Reading the interface of a minibinder against ferrous iron transport protein A

A phenylalanine on a loop marks this site on ferrous iron transport protein A from Actinomycetaceae. Beside it run largely nonpolar strands, with several arginines around them.

Target sequence: MRLCDCPIRTRIELTSVALPERSILRMQELGVRPGAHAVVTQHAGFGGLVLNIAGSRVAVDHRSARLIDADVIAAGSGGGVEASATAVAGR

Starting 94-residue minibinder: PTRLERILNRTQRRTRNFARRLKRKGELSREVRDLVDLFLEFIQILAQNMAPVLQIYKGQAGDQKELLDEAEDIFEEFFQDFVRGARRIVRRNQ

Predicted structure:
């Protein structure tokens, strides 16, 4: 899916970064490259988003977010999360 | 100040002025205030992200100019998108 369509609090793997040459360099310096794992921490109501990559916050503009592809990795790619514990202790 | 700092400072000033106008009209709801704060944080992160890249290309004046021209376009596009988003919230709350 496109990065701009990824939900917040979603763990993702970046699969493609099809940006213009100048934007690719900026993004690579920030760790935005194919194979990188990230969490989408914020969708702004103005089309931008913030990623967490290796503990660093990276701002991604709307135009770039449409040209980056990602796969969700935490929600079910390995047969689902079989959590026996509830989010709250059994009360 | 550097050209990047001037671009950031101008965008921050425009954002604060826009928020002040909404406040005077009674339209600076909590949701709009949160969007303003998020946008101000976002453009700071964007400038912080761009600064080390510009440093890498310091000896290449043509590349620095292109990066700064792109930055100016990006900041302007973000500001217009932010304004559009803020106005949508204001209209929805009417």
């Amino acid at each position: 899916m496109r990065l701009c369509d990824c939900p917040i609090r979603t763990r993702i793997e970046l699969t493609s970064v099809a940006l213009p040459e100048r934007s690719i360099l900026r993004m690579q310096e920030l760790g935005v490259r194919p194979g990188a794992h990230a969490v989408v921490t914020q969708h702004a109501g103005f089309g931008g988003l913030v990623l967490n990559i290796a503990g660093s916050r990276v701002a991604v503009d709307h135009r770039s977010a449409r040209l980056i592809d990602a796969d969700v990795i935490a929600a079910g790619s390995g047969g689902g999360v079989e959590a026996s514990a509830t989010a709250v202790a059994g009360r | 100040p550097t050209r990047l700092e001037r671009i950031l400072n101008r965008t921050q000033r425009r954002t604060r002025n826009f928020a002040r106008r909404l406040k005077r009209k009674g339209e600076l709801s909590r949701e709009v205030r949160d969007l303003v704060d998020l946008f101000l944080e976002f453009i700071q992160i964007l400038a912080q992200n761009m600064a080390p890249v510009l440093q890498i290309y310091k000896g290449q004046a043509g590349d620095q100019k292109e990066l700064l021209d792109e930055a100016e376009d990006i900041f302007e596009e973000f500001f217009q998108d932010f304004v559009r988003g803020a106005r949508r919230i204001v209209r929805r709350n009417q």

The binder's second helix lies across that phenylalanine, target Phe46, and the strands, while its third helix reaches target Arg22, Asp61 and Arg63. All structures and binding outcomes here are computed predictions, not measurements. Each mutant is built on and compared with the template, meaning the best design so far.

1. Does swapping binder Asn49 to Tyr enhance binding? No, it reduces predicted binding. Asn49, on the second helix, rests against target Leu30 and hydrogen-bonds to the Ala59 backbone. The mutant cannot be placed reliably, but a bulky ring probably cannot reproduce that close backbone contact.

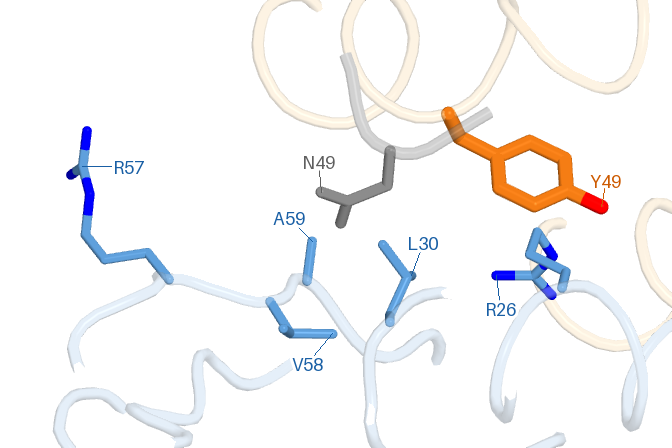
Asn49 to Tyr, overlaid on the template's pose near target Leu30 and Ala59, with the old side chain gray, the new one orange and target residues blue. Throughout, dashed lines are the polar contacts of just the one model drawn; the discussion ignores those that don't recur across predictions.

2. Should we expect binder Phe78 to Ser to boost binding? No, expect a decline. Phe78, on the third helix, leans on target Asp61. No dependable pose emerges with serine, which may be too small and polar to support the local packing.

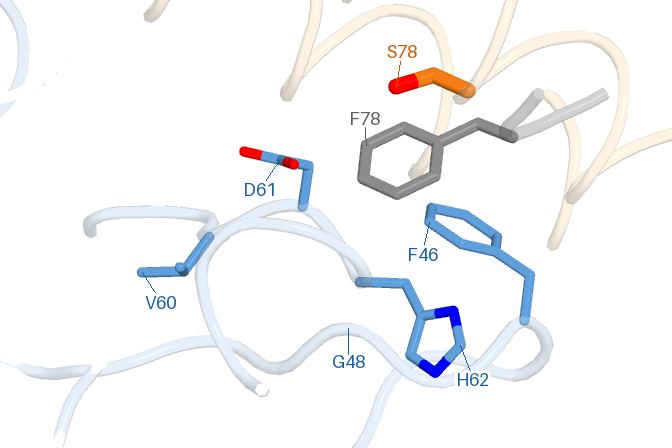
Phe78 to Ser, with target Phe46, Asp61 and His62.

3. Will binder Glu70 to Tyr give a stronger hold on the target? No, the predicted hold is weaker. Glu70, on the third helix, hydrogen-bonds to target Ser23. The mutant's placement is uncertain, though an acid plausibly suits neighbouring target Arg22 and Arg26 better than a ring does.

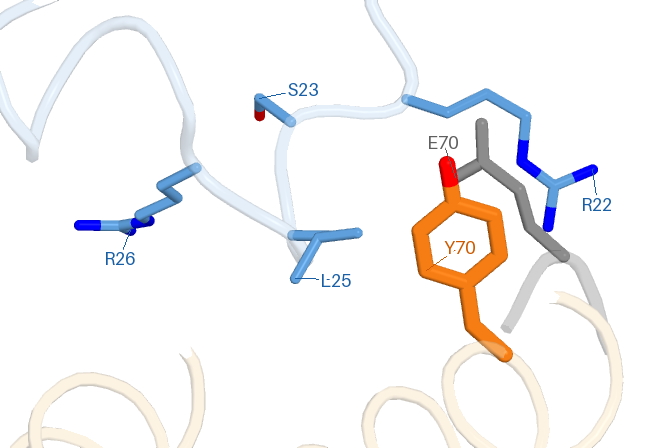
Glu70 to Tyr, with target Arg22, Ser23 and Arg26.

4. Might the mutant combining binder Leu38 to Glu and Phe42 to Trp bind more poorly? No, it is predicted to bind far better and becomes the template. Both positions lie on the second helix. Glu38 keeps leucine's contact with target Ala44 and adds a hydrogen bond to the Gly45 backbone. Trp42 still covers target Phe46, Gly48, Ala59 and Val60, trades Val50 for Asp61, and hydrogen-bonds to the Leu49 backbone, which phenylalanine's ring cannot do. Either new bond could help, and the credit cannot be divided here.

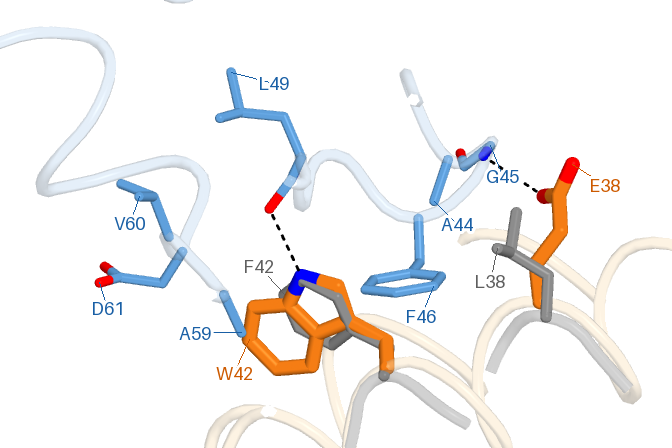
Leu38 to Glu and Phe42 to Trp, with target Ala44, Gly45, Phe46 and Leu49.

5. What does binder Ile74 to Leu do to the complex? It is predicted to strengthen it, and the swap is kept. On the third helix, isoleucine makes no lasting target contact, while leucine just grazes target Arg22 and Arg26. Such faint contacts explain little, but leucine's greater preference for helices may contribute.

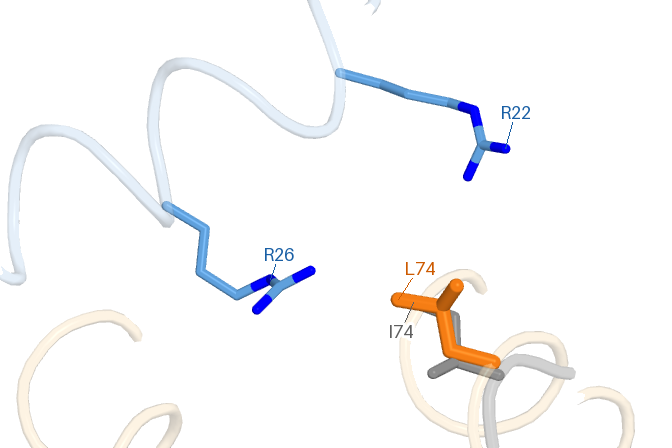
Ile74 to Leu, with target Arg22 and Arg26.

6. What is the verdict on binder Glu77 to Lys with Phe82 to Asn? Unfavourable, with far weaker predicted binding. On the third helix, Glu77 forms a salt bridge with target Arg63, whereas lysine finds no steady partner. Binder Asp81 also loses its bridge to that arginine. Position 82 only brushes target Phe46 either way. Charge repulsion is a plausible cause, although losing the phenylalanine may matter too.

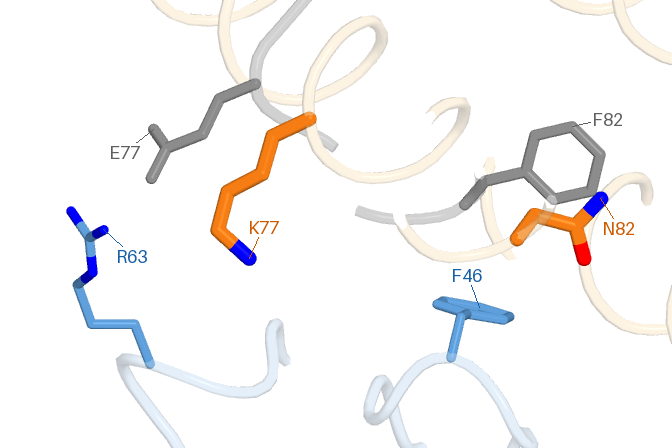
Glu77 to Lys and Phe82 to Asn, with target Phe46 and Arg63.

7. Does swapping binder Ile45 to Arg enhance binding? No, it greatly reduces predicted binding. Ile45, on the second helix, lies over target Val50, Arg57, Val58 and Ala59. The mutant has no trustworthy pose, but a long, positive side chain would probably crowd these strands and repel Arg57.

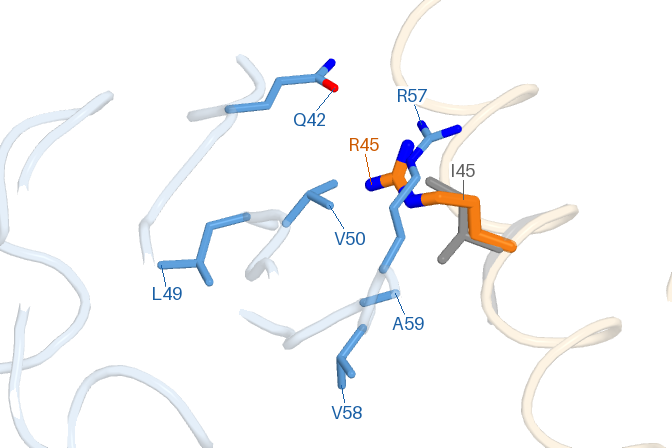
Ile45 to Arg, overlaid on the template's pose near target Val50, Arg57 and Ala59.

8. Should we expect binder Glu70 to Arg with Phe78 to Leu to boost binding? No, expect a decline. Arg70 loses glutamate's salt bridge to target Arg22, Leu78 scarcely reaches target Asp61, and binder Val53 leaves target Glu29. Placing a positive charge beside an arginine is a likely cost, but neither swap is tested alone.

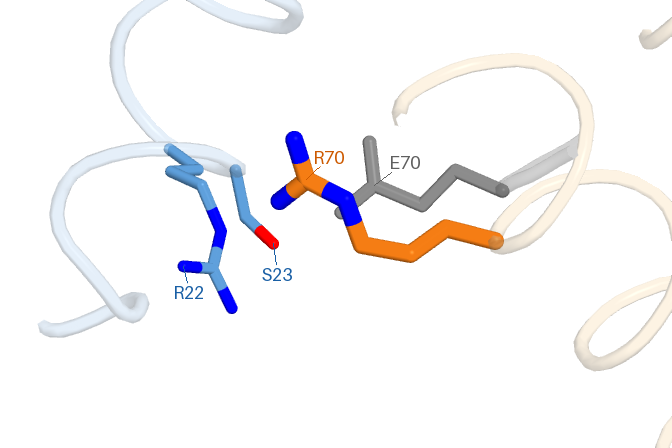
Glu70 to Arg, with target Arg22 and Ser23.

9. Will Trp42 to Tyr let the binder engage the target more strongly? No, far less strongly, by prediction. Tyrosine covers much the same patch, but hydrogen-bonds to the target backbone at Val60 and Asp61 instead of Leu49. Binder Leu35 and Glu70 also lose their respective packing with target Phe46 and salt bridge to Arg22. Tryptophan's larger ring and bond geometry apparently fit this patch better.

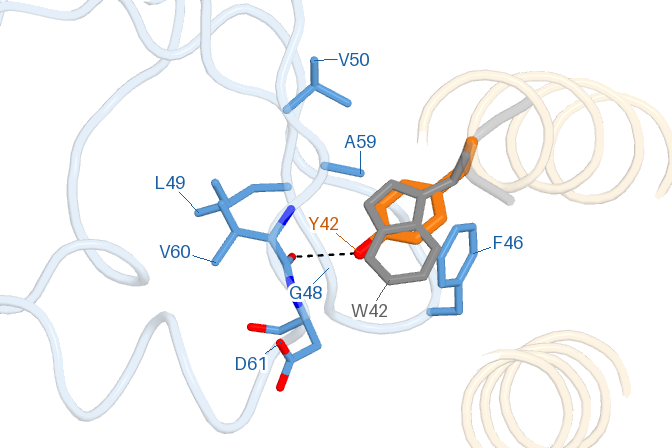
Trp42 to Tyr, with target Phe46, Leu49, Val60 and Asp61.

10. Might the binder's Glu77 to Tyr mutant bind more poorly? Yes, far poorer binding is expected. Tyrosine still touches target Arg63, but a hydrogen bond replaces the salt bridge, and binder Asp81 loses its own bridge. The bulky ring may disturb the polar arrangement around that arginine.

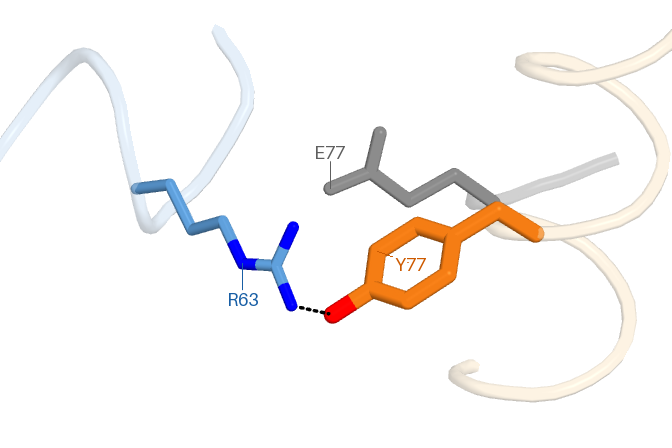
Glu77 to Tyr, with target Arg63.

11. What does binder Asp81 to Trp do to the complex? It weakens the modelled binding. This third-helix position gives up its salt bridge with target Arg63 to lie against Phe46 and His62 and hydrogen-bond to the Phe46 backbone. Elsewhere, binder Met50, Val53 and Leu54 meet target Ile24, while binder Val53 and Glu70 part from target Glu29 and Arg22, respectively. The binder seems to shift, and the new packing apparently fails to repay the lost charge pairs.

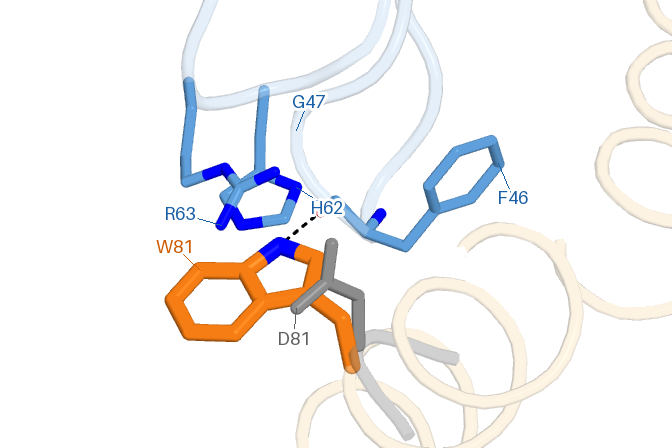
Asp81 to Trp, with target Phe46, His62 and Arg63.

12. What is the verdict on binder Phe78 to Val? Favourable: predicted binding improves, and this mutant becomes the template. Valine only skims target Asp61, yet binder Tyr57 now touches and hydrogen-bonds to target Glu29, and binder Leu67 meets target Leu25. Binder Leu35 and Ile45 lose some packing. A smaller side chain that, unlike serine, stays nonpolar may let the binder settle toward the target's helix.

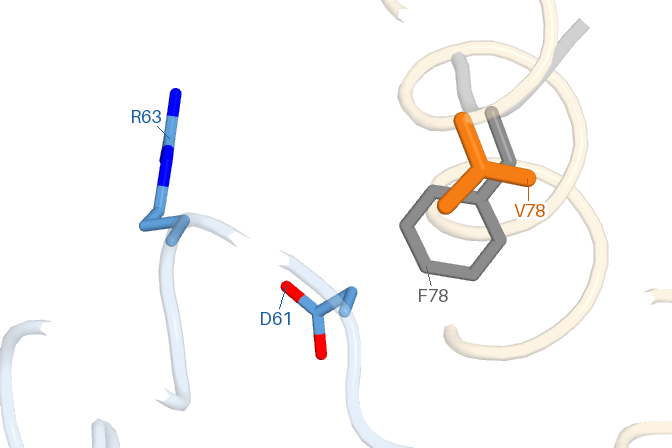
Phe78 to Val, with target Asp61 and Arg63.

13. Does swapping binder Ile45 to Gln enhance binding? No, predicted binding is essentially unaltered, so isoleucine stays. Glutamine keeps the contacts with target Arg57 and Ala59 and hydrogen-bonds to the Arg57 side chain and backbone. Binder Glu41, however, loses its salt bridge to that arginine, which may cancel the gain.

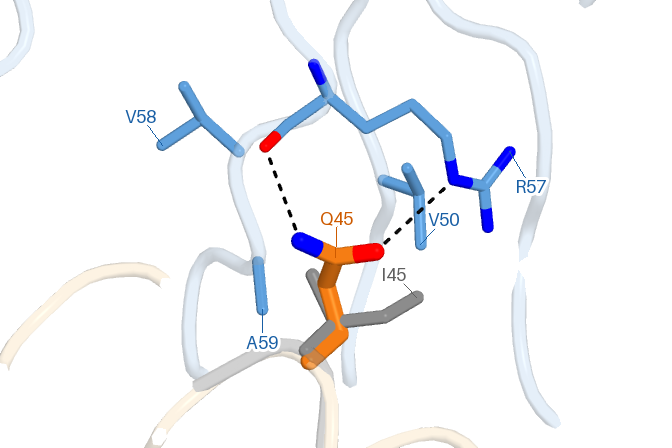
Ile45 to Gln, with target Arg57 and Ala59.

14. Should we expect binder Asn49 to Ser to boost binding? No, expect a decline. Serine still touches target Leu30 but loses the backbone hydrogen bonds to Arg57 and Ala59, probably because it is too short. A salt bridge gained between binder Asp81 and target Arg63 does not appear to compensate.

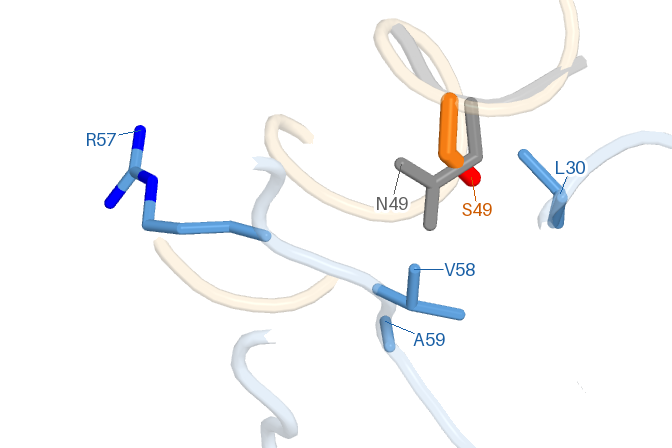
Asn49 to Ser, with target Leu30, Arg57 and Ala59.

15. Will Glu77 to Gln let the binder engage the target more strongly? No, it is predicted to engage about as strongly, and the template stands. Glutamate bridges to target Arg63 but sits near the like charge of Asp61, whereas glutamine hydrogen-bonds to both. Relief from repulsion may balance the lost bridge.

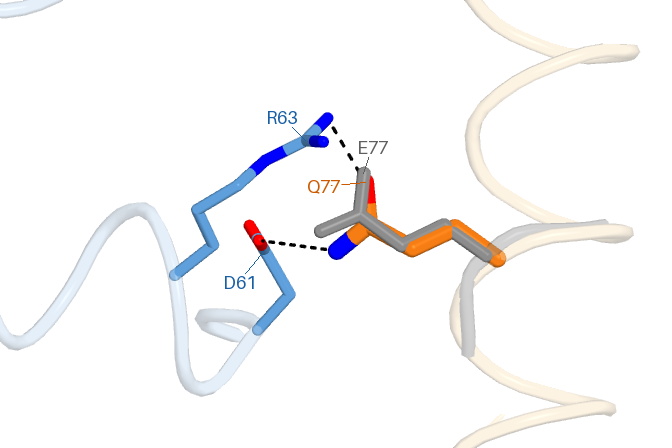
Glu77 to Gln, with target Asp61 and Arg63.

16. Might the binder's Ile45 to Asn mutant bind more poorly? No, similar binding is expected, and isoleucine is retained. Asparagine stays against target Ala59 and replaces packing on Arg57 with hydrogen bonds to its side chain and backbone. Binder Glu41 again loses its salt bridge, suggesting another even exchange.

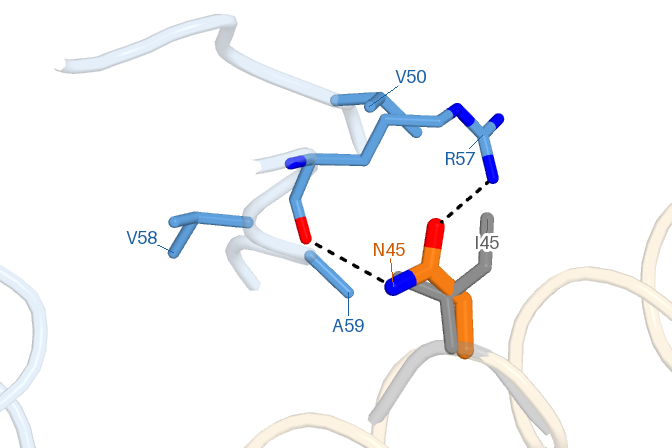
Ile45 to Asn, with target Arg57 and Ala59.

17. What does binder Asp69 to Glu do to the strength of the complex? Nothing notable is predicted, so the swap is dropped. Either acid on the third helix only grazes target Arg22, and the extra length adds no contact.

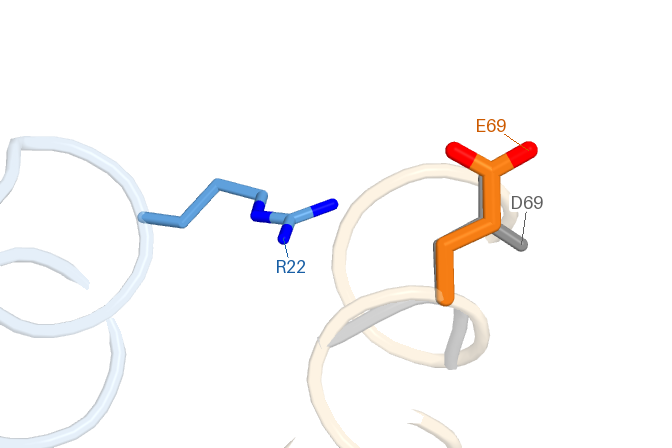
Asp69 to Glu, with target Arg22.

The best design is mutant 12, which carries Leu38 to Glu, Phe42 to Trp, Ile74 to Leu and Phe78 to Val. Its interface is modelled with confidence, and its predicted binding is far better than that of the starting design.

Final sequence: PTRLERILNRTQRRTRNFARRLKRKGELSREVRDLVDEFLEWIQILAQNMAPVLQIYKGQAGDQKELLDEAEDLFEEVFQDFVRGARRIVRRNQ

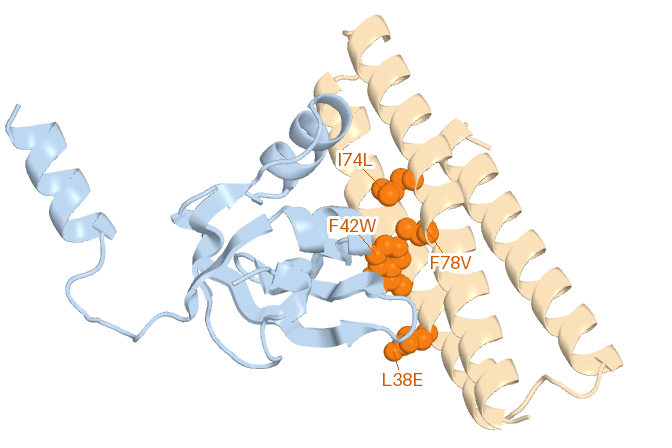
The final complex, with the target pale blue, the binder pale orange and side chains that differ from the start as orange spheres.

The predictions favour a second helix that both packs against the target and hydrogen-bonds to its backbone. Binder position 42 prefers tryptophan, beside target Phe46 and Leu49, and position 49 prefers asparagine, which reaches the backbone of target Arg57 and Ala59. Binder Glu38 fits this pattern, though it is never tested alone. Position 45 accepts isoleucine or a neutral amide.

On the binder's third helix, the predictions favour glutamate at 70 facing the target's arginines, leucine at 74 and a compact nonpolar residue at 78. Near target Arg63, they favour glutamate or glutamine at binder position 77 and aspartate over tryptophan at 81. They argue against arginine at 45, serine at 49 or 78, and tyrosine at 42, 49, 70 or 77. Positive charges at 70 and 77 also look costly, although that evidence comes only from paired swaps.